# Substitutions in a nanobody designed against an LprI-like protein

The target was the lysozyme inhibitor LprI-like N-terminal domain-containing protein from Xanthomonadales.

Target sequence: MAVDVAAPLYGRDVVAEGRRLGLRPTYKGCLDASGGVIPDMRDCISEEMGYQDERLNRVYKQVMAKLDPTAKRALRDEERAWILQRDIDCDPGPEPGQGMELDAYGCAVRSTASRARELEQMLQK

Starting nanobody, numbered sequentially rather than by an antibody scheme: QVQLVESGGGLVQAGGSLRLSCAASGFTIRFRVMYWYRQAPGKEREWVAAINGFSGNTEYADSVKGRFTISRDNAKNTVYLQMNSLKPEDTAVYYCYVELPEEYWGQGTQVTVSA

Structure prediction before any mutation:
């Protein structure tokens, strides 16, 4: 059941998408090993979210260290707007089932990874 | 506008219980690790507990394991700290904390445990 819902994310350009965003190979390996078992998939997603949060935090601080006060304020406002938008985009709705929760968590992982990548690109110029 | 508002502190005798609440706004706790910290007079702020909003997995400082329980209600966007078997050494201001990546602290709520 959960395996079937996740199947459209596998077998296409999921590996290329993950590589582009900087999702870890261990994340895909964890999901593959879960065999579609929801508690195991949730653990995989939680671990990757922890990694992507740390990645985002690290690069945000690096970018901030290079910015003047006006640009610092602008980035803070942008990040607050991004947080709000991500929470809206990934909202599973009221009373979500387990599959909808997994989709919401996966959405949050990808959005966080995407934001971290955006900031890393700012750092590289 | 990210805000964290703690409540539920107070004065209690040793062996008693209190339940702290942290109401969050400006973000969804479901997608975050939420933390409780505390600071006793004259001491550095120390970590107490954490909860992963995704999985519900929890972690505790050794000094509170078995006595404190962190939990959350994603629908109310609120994190809780149930404190049982309180000791005078638990006396502190308790703070809710999140990193987004900016660090956000609540104003804190005072817990006082009398002997």
């Amino acid at each position: 059941m959960a395996v079937d819902v996740a199947a459209p994310l596998y077998g296409r350009d999921v590996v290329a998408e993950g590589r582009r965003l900087g999702l870890r190979p261990t994340y895909k390996g964890c999901l593959d090993a879960s065999g579609g078992v929801i508690p195991d998939m949730r653990d995989c997603i939680s671990e990757e979210m922890g990694y992507q949060d740390e990645r985002l935090n690290r690069v945000y601080k690096q970018v901030m260290a290079k910015l003047d006060p006006t640009a610092k304020r602008a980035l803070r406002d942008e990040e607050r707007a991004w947080i709000l938008q991500r929470d809206i985009d990934c909202d599973p709705g009221p009373e979500p089932g387990q599959g909808m929760e997994l989709d919401a968590y996966g959405c949050a992982v990808r959005s966080t990874a995407s934001r971290a990548r955006e900031l890393e690109q700012m750092l590289q110029k | 506008q990210v805000q964290l508002v703690e409540s539920g502190g107070g004065l209690v005798q040793a062996g008693g219980s209190l339940r702290l609440s942290c109401a969050a706004s400006g973000f969804t706790i479901r997608f975050r690790v939420m933390y409780w910290y505390r600071q006793a007079p004259g001491k550095e702020r120390e970590w107490v507990a954490a909860i992963n909003g995704f999985s519900g997995n929890t972690e505790y400082a050794d000094s509170v394991k078995g006595r404190f329980t962190i939990s959350r209600d994603n629908a109310k966007n609120t994190v809780y700290l149930q404190m049982n078997s309180l000791k005078p050494e638990d006396t502190a201001v308790y703070y809710c904390y999140v990193e987004l990546p900016e660090e956000y602290w609540g104003q804190g709520t005072q817990v006082t445990v009398s002997a």

All structures and binding effects described here are computed predictions; none were measured.

## E102D

The E102D variant was predicted to bind about as well as the starting design. In CDR3, E102 had hydrogen-bonded to target Y60 and formed a salt bridge with target R76. The shorter aspartate kept the Y60 bond but no longer reached R76, which suggested that this bridge contributed little. The starting design remained the running best.

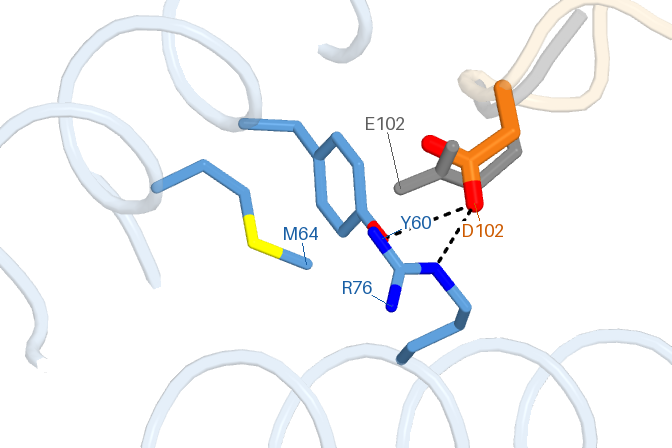
E102D beside target Y60, M64 and R76, with the old side chain in gray, the new one in orange and target residues in blue. Here and below, any dashes link polar atoms that lie close in one sampled model; only those that persist from model to model count as bonds in the text.

## F54R/E102D

Predicted binding dropped sharply with F54R/E102D, and the candidate was discarded. F54, in CDR2, had rested against target I45, M49 and Y105. The new complex could not be placed reliably, so its contacts were unknown. Since E102D alone had been neutral, the likely cause was the charged arginine on a largely hydrophobic patch.

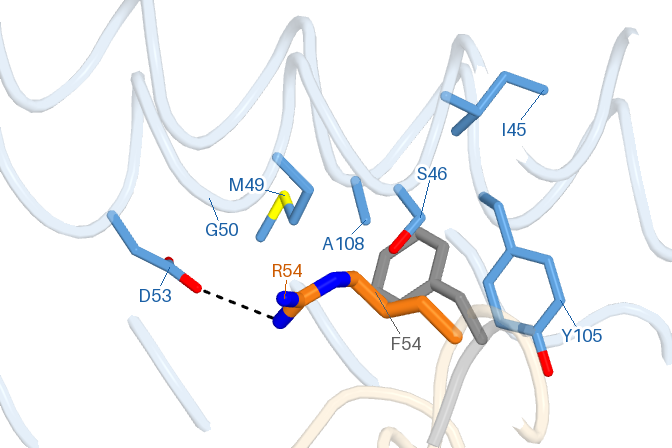
F54R with target I45, M49, Y105 and neighboring residues.

## T28S/S55N

For T28S/S55N, the computed effect on binding was favorable. In CDR1, S28 kept the backbone hydrogen bond to target D87 but lost the threonine's side-chain bond. In CDR2, S55 had leaned on target R42, whereas N55 hydrogen-bonded to target S46. The bond from binder Y104 to target R80 also disappeared.

The longer amide may have suited this polar stretch of helix, but neither substitution was tried alone, so neither could take the credit. The pair became the running best.

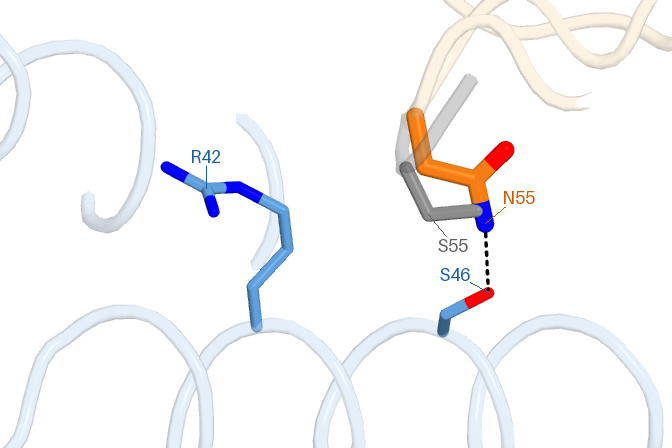
S55N next to target R42 and S46.

## P101R

The P101R variant was predicted to bind better than the running best. The CDR3 proline had lain against target N57, Y60 and E79. Arginine stayed against Y60 and E79, reached L56, hydrogen-bonded to N57 and formed salt bridges with D53 and E79. It appeared to suit a site that offered nonpolar surface for its stem and carboxylates for its charged tip.

Binder R32 switched its salt bridge from target D53 to D87, and binder G53 gained a backbone hydrogen bond to target Y105. Binder E99 lost its bridge to target K61, and binder L100 drew away from target I83. P101R was carried forward.

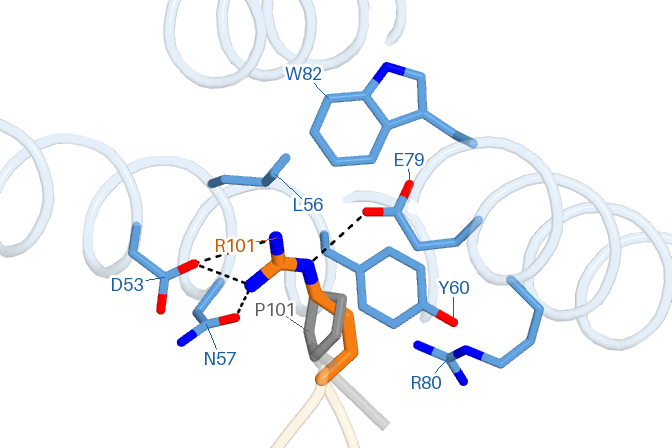
P101R among target D53, L56, N57, Y60 and E79.

## F31Y

With F31Y, modelled binding fell. F31, in CDR1, had nestled among target D87, C90, A104, Y105 and A108. Tyrosine hydrogen-bonded to the C90 backbone but lost touch with A104, and binder R32 swung from target D87 back to D53. The hydroxyl may have unseated a closely fitted ring, and phenylalanine was retained.

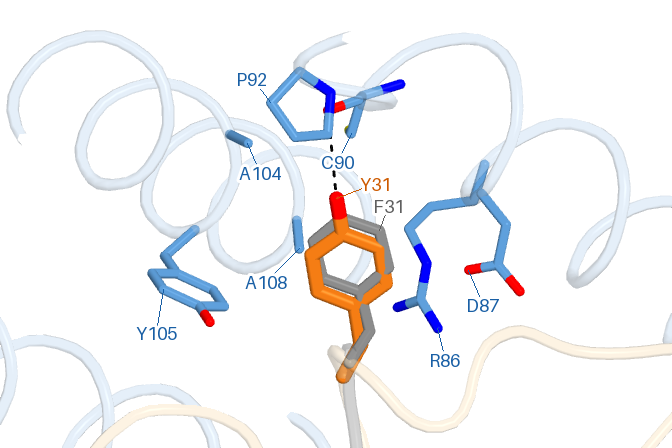
F31Y with target D87, C90, A104, Y105 and A108.

## F31N/N55D

The prediction for F31N/N55D was strongly unfavorable. N31 only grazed target Y105 and A108, vacating most of the ring's site. In the running best, N55 had come to touch target R42 and S46 and hydrogen-bond to D43; D55 had only a bond to S46. Binder F54 also lost target A108.

Both lost burial and a new negative charge near target D43 could have hurt, and their shares could not be separated. Neither substitution was kept.

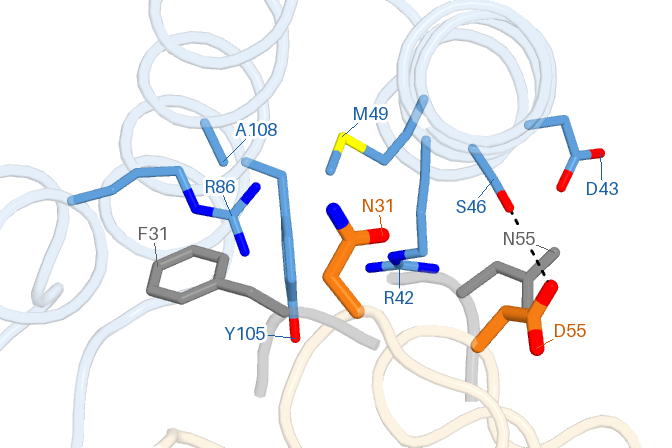
F31N/N55D with target R42, D43, S46, Y105 and A108.

## G26I

The G26I variant was expected to bind about as well as the running best. Glycine, in CDR1, had scarcely met target L84, and isoleucine settled against it. This extra hydrophobic contact, probably peripheral, brought no clear benefit, so G26 stayed.

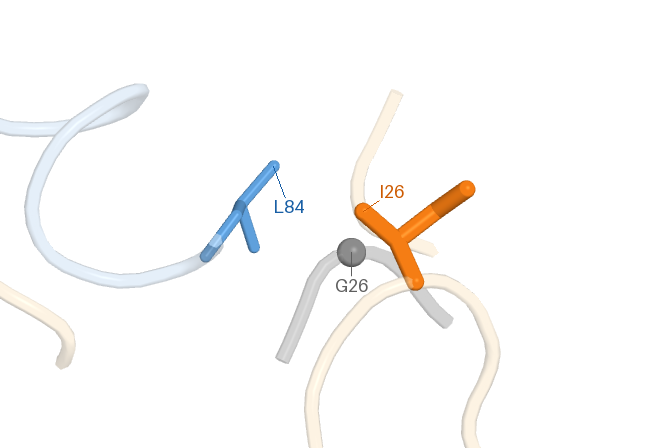
G26I beside target L84.

## R101I

Computed binding declined with R101I. Isoleucine still touched target L56, Y60 and E79 and added I83, but gave up the salt bridges to D53 and E79 and the hydrogen bond to N57. Binder E102 regained its bond to target Y60. Nonpolar contact apparently could not replace the polar interactions of arginine, which was retained.

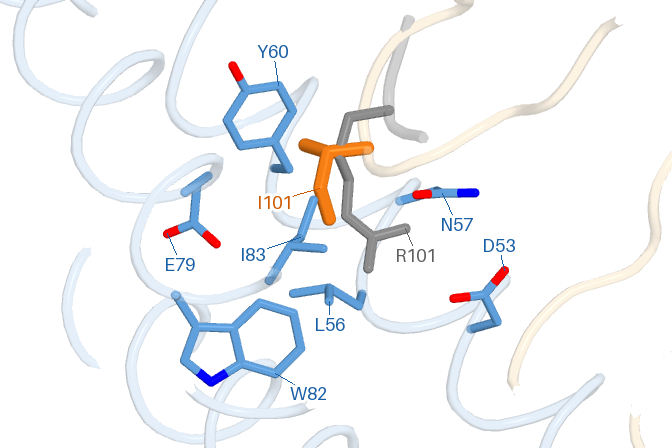
R101I among target D53, L56, Y60, E79 and I83.

## L100M

L100M was predicted to have a favorable effect. The CDR3 leucine had only brushed target I83, while the longer, more flexible methionine lay against it. Binder R101 also gained a backbone hydrogen bond to target N57, and binder E102 bonded to target Y60, suggesting that the whole loop sat better. L100M joined T28S/S55N/P101R in the running best.

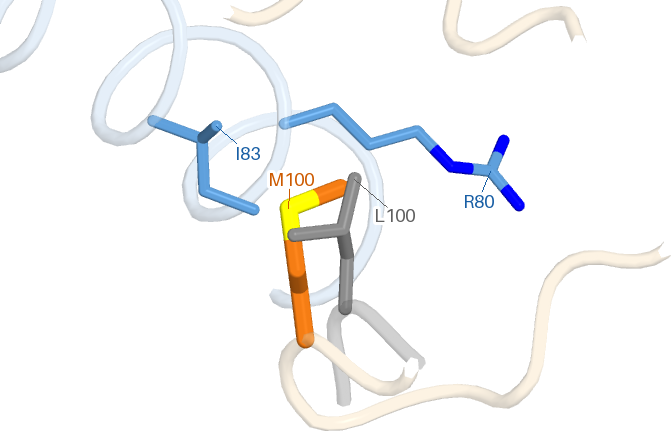
L100M near target R80 and I83.

## G53I

The G53I variant was predicted to bind far worse. The CDR2 glycine had made a backbone hydrogen bond to target Y105, whereas isoleucine held no lasting contact with the target. Binder R30 lost target Y105, binder F54 lost target A108, and binder N55 exchanged target D43 for S46. The loop probably depended on glycine's small size or backbone freedom, and G53 was kept.

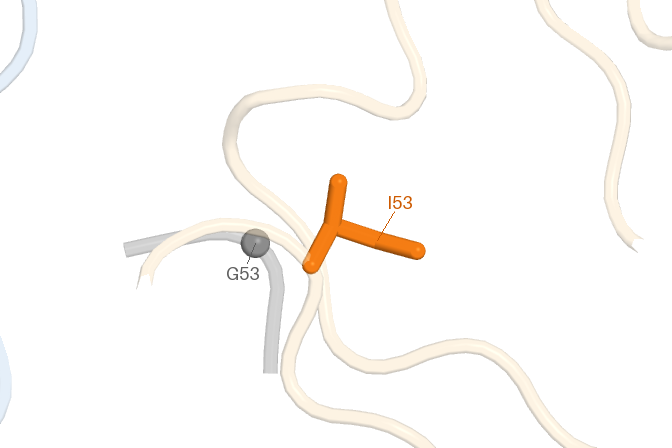
G53I, with no target residue near enough to be drawn.

## R30K/Y104I

Modelled binding fell steeply with R30K/Y104I. R30, in CDR1, had lain against target P92 and Y105 and formed a salt bridge with target E101. Lysine traded these for a bridge to target D91. In CDR3, Y104 had been hydrogen-bonded to target R80 again in the running best, but isoleucine, lacking a hydroxyl, hardly reached it. Binder R101 also came away from target N57.

With both loops disturbed, the loss could not be assigned to either substitution, and both were dropped.

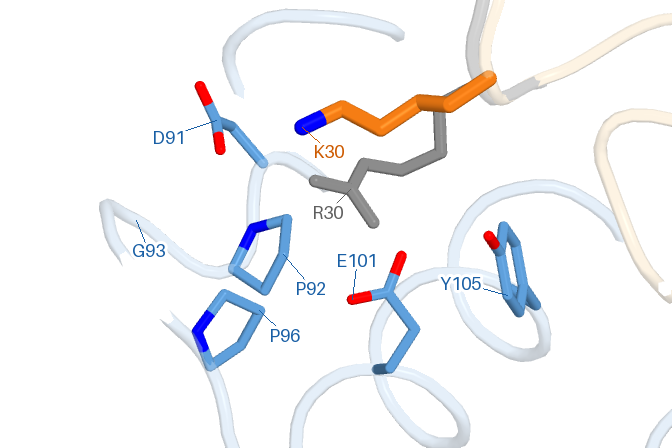
R30K with target D91, P92, E101 and Y105.

## F31Y with M100 present

On the running best that now contained M100, the computed effect of F31Y was strongly unfavorable. Tyrosine left target D87, C90, A104 and A108 and lay against M49 and Y105 instead. Binder R32 lost its bridge to target D87, and binder F54 lost target A108. Both F31Y candidates thus suggested that the site accommodated a hydroxyl poorly, although the contacts did not reveal why the ring moved further here. F31 stayed.

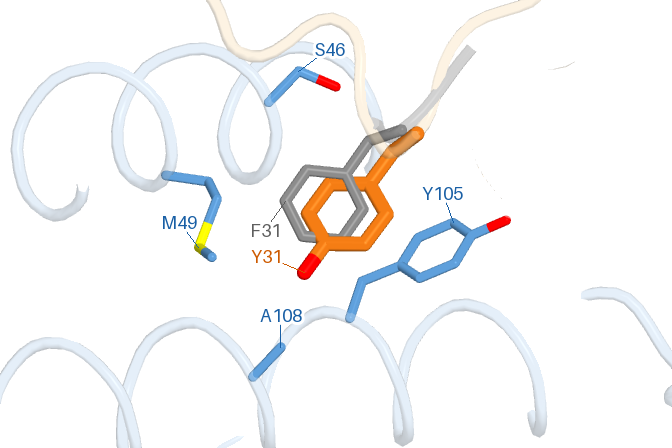
F31Y near target M49, Y105 and A108, with the old binder laid onto the new pose.

## R32K

The R32K variant was expected to bind much less well. R32, in CDR1, had formed a salt bridge with target D87 despite the like charge of target R86 nearby. The nanobody now docked differently, with K32 bridging to target D43 and touching S46. Positive charge alone seemed insufficient, and arginine's reach or broad guanidinium group may have helped hold the original pose. The candidate was set aside.

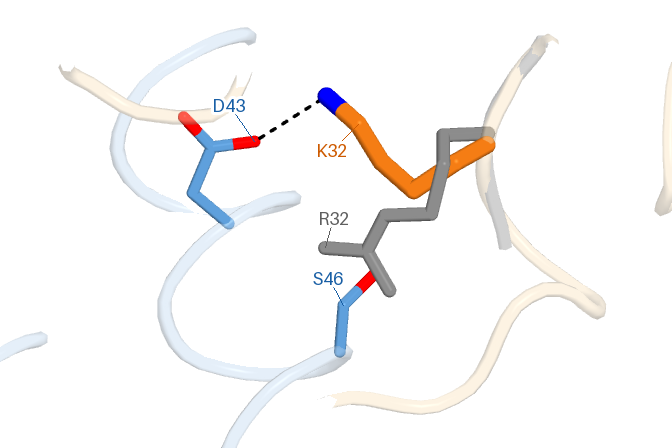
R32K beside target D43 and S46, with the old binder laid onto the new pose.

## R101L

Predicted binding decreased with R101L. Leucine preserved the packing against target L56, N57, Y60 and E79 and the backbone bond to N57. It lost the salt bridges to target D53 and E79 and the side-chain bond to N57, while binder R32 lost its bridge to target D87. As with isoleucine, filling the site without complementing its charge seemed inadequate, so R101 remained.

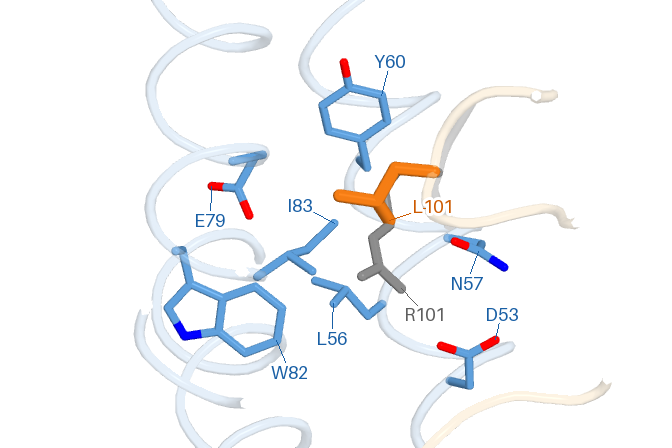
R101L among target D53, L56, N57, Y60 and E79.

## G53Y

The modelled effect of G53Y was markedly unfavorable. Tyrosine lay against target M49 and G50 but lost the backbone bond to target Y105. Binder N52 lost its hydrogen bond to target S46, and binder F54 slid from target S46 and M49 toward R42 and E101. Like isoleucine, this bulky residue appeared to displace its CDR2 neighbors, and it was not adopted.

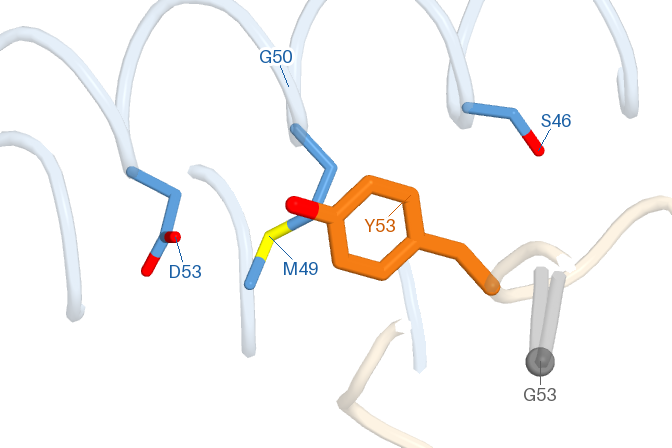
G53Y with target S46, M49, G50 and D53.

## N52Y/F54Y

The N52Y/F54Y variant was predicted to bind worse than the running best. In CDR2, N52 had hydrogen-bonded to target S46, which Y52 only skimmed. Y54 kept the phenylalanine's contacts with target I45, S46, M49, Y105 and A108 and added a backbone hydrogen bond to target R42. The contacts cast suspicion on the lost S46 bond, but this pair alone could not establish the cause. It was not carried forward.

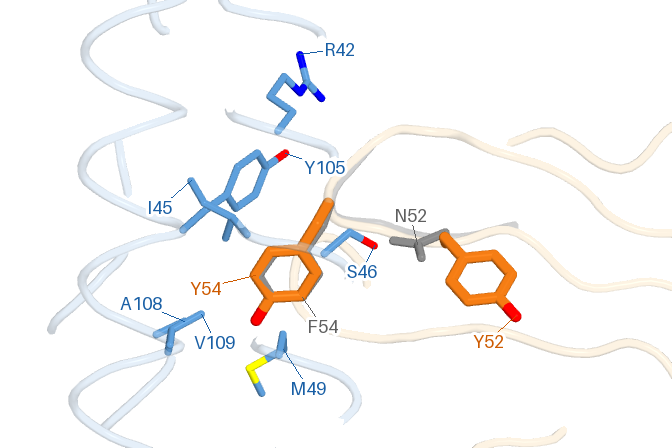
N52Y/F54Y with target R42, I45, S46, M49, Y105 and A108.

## F54W

With F54W, computed binding dropped heavily. The nanobody adopted a different pose, in which tryptophan touched target P92 and Y105 and had left I45, S46, M49 and A108. The fused rings were probably too large for the original site, and F54 was kept.

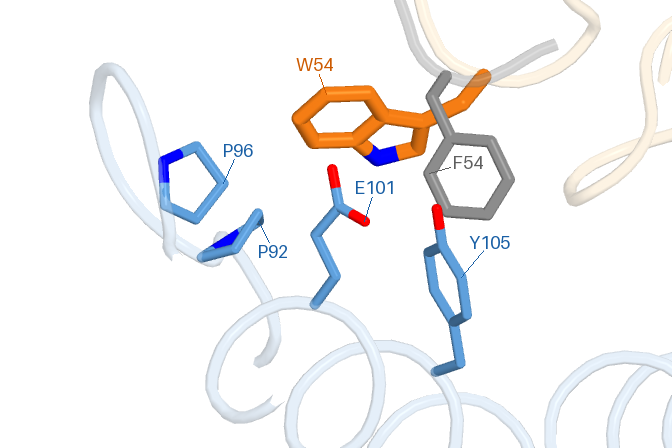
F54W near target P92, E101 and Y105, with the old binder laid onto the new pose.

## F54Y

The prediction for F54Y alone was neutral. Tyrosine preserved the ring's contacts with target I45, S46, M49, Y105 and A108, and its backbone bond to target R42 brought no evident gain. This site seemed to tolerate a hydroxyl, which pointed to N52Y as the likely liability in N52Y/F54Y. The running best was unchanged.

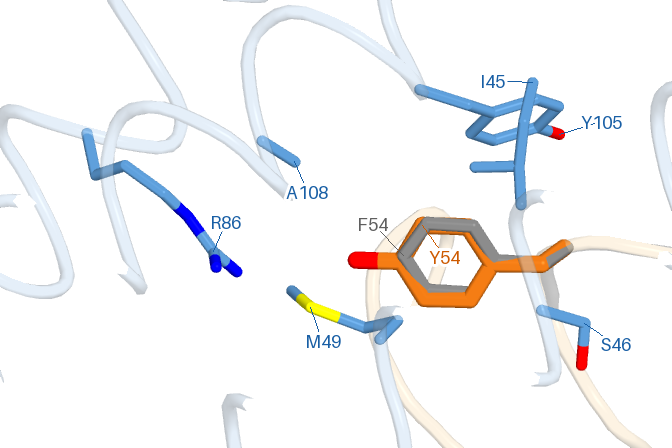
F54Y among target I45, S46, M49, Y105 and A108.

## The resulting design and the target's preferences

The best design overall carried T28S/S55N/L100M/P101R. It was predicted to bind far better than the starting nanobody, and its interface was modelled with confidence.

Final sequence: QVQLVESGGGLVQAGGSLRLSCAASGFSIRFRVMYWYRQAPGKEREWVAAINGFNGNTEYADSVKGRFTISRDNAKNTVYLQMNSLKPEDTAVYYCYVEMREEYWGQGTQVTVSA

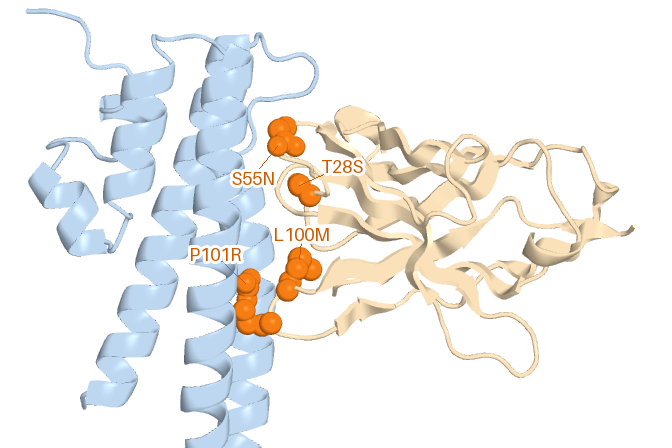
The final complex, with the target in pale blue, the binder in pale orange and side chains differing from the start as orange spheres.

The predictions favored aromatic rings of limited size on the hydrophobic surface around target Y105 and A108: phenylalanine at binder position 31, and phenylalanine or tyrosine at 54. They also favored arginine at binder 101, facing target D53 and E79, and at binder 32, facing target D87. Methionine at binder 100 suited target I83, while glycine at binder 53 and asparagine at binder 52 appeared to keep CDR2 seated against target Y105 and S46.

Binder S28, R30, N55 and Y104 belonged to the favored design but were only ever varied in pairs, so their individual importance remained uncertain. G26I and E102D made little predicted difference.

The predictions argued against bulk at binder positions 52 and 53, tyrosine at 31, lysine at 32, tryptophan and probably arginine at 54, and purely aliphatic side chains at 101. Across these candidates, a new contact seldom made up for dislodging a fitted ring or losing one of these arginines.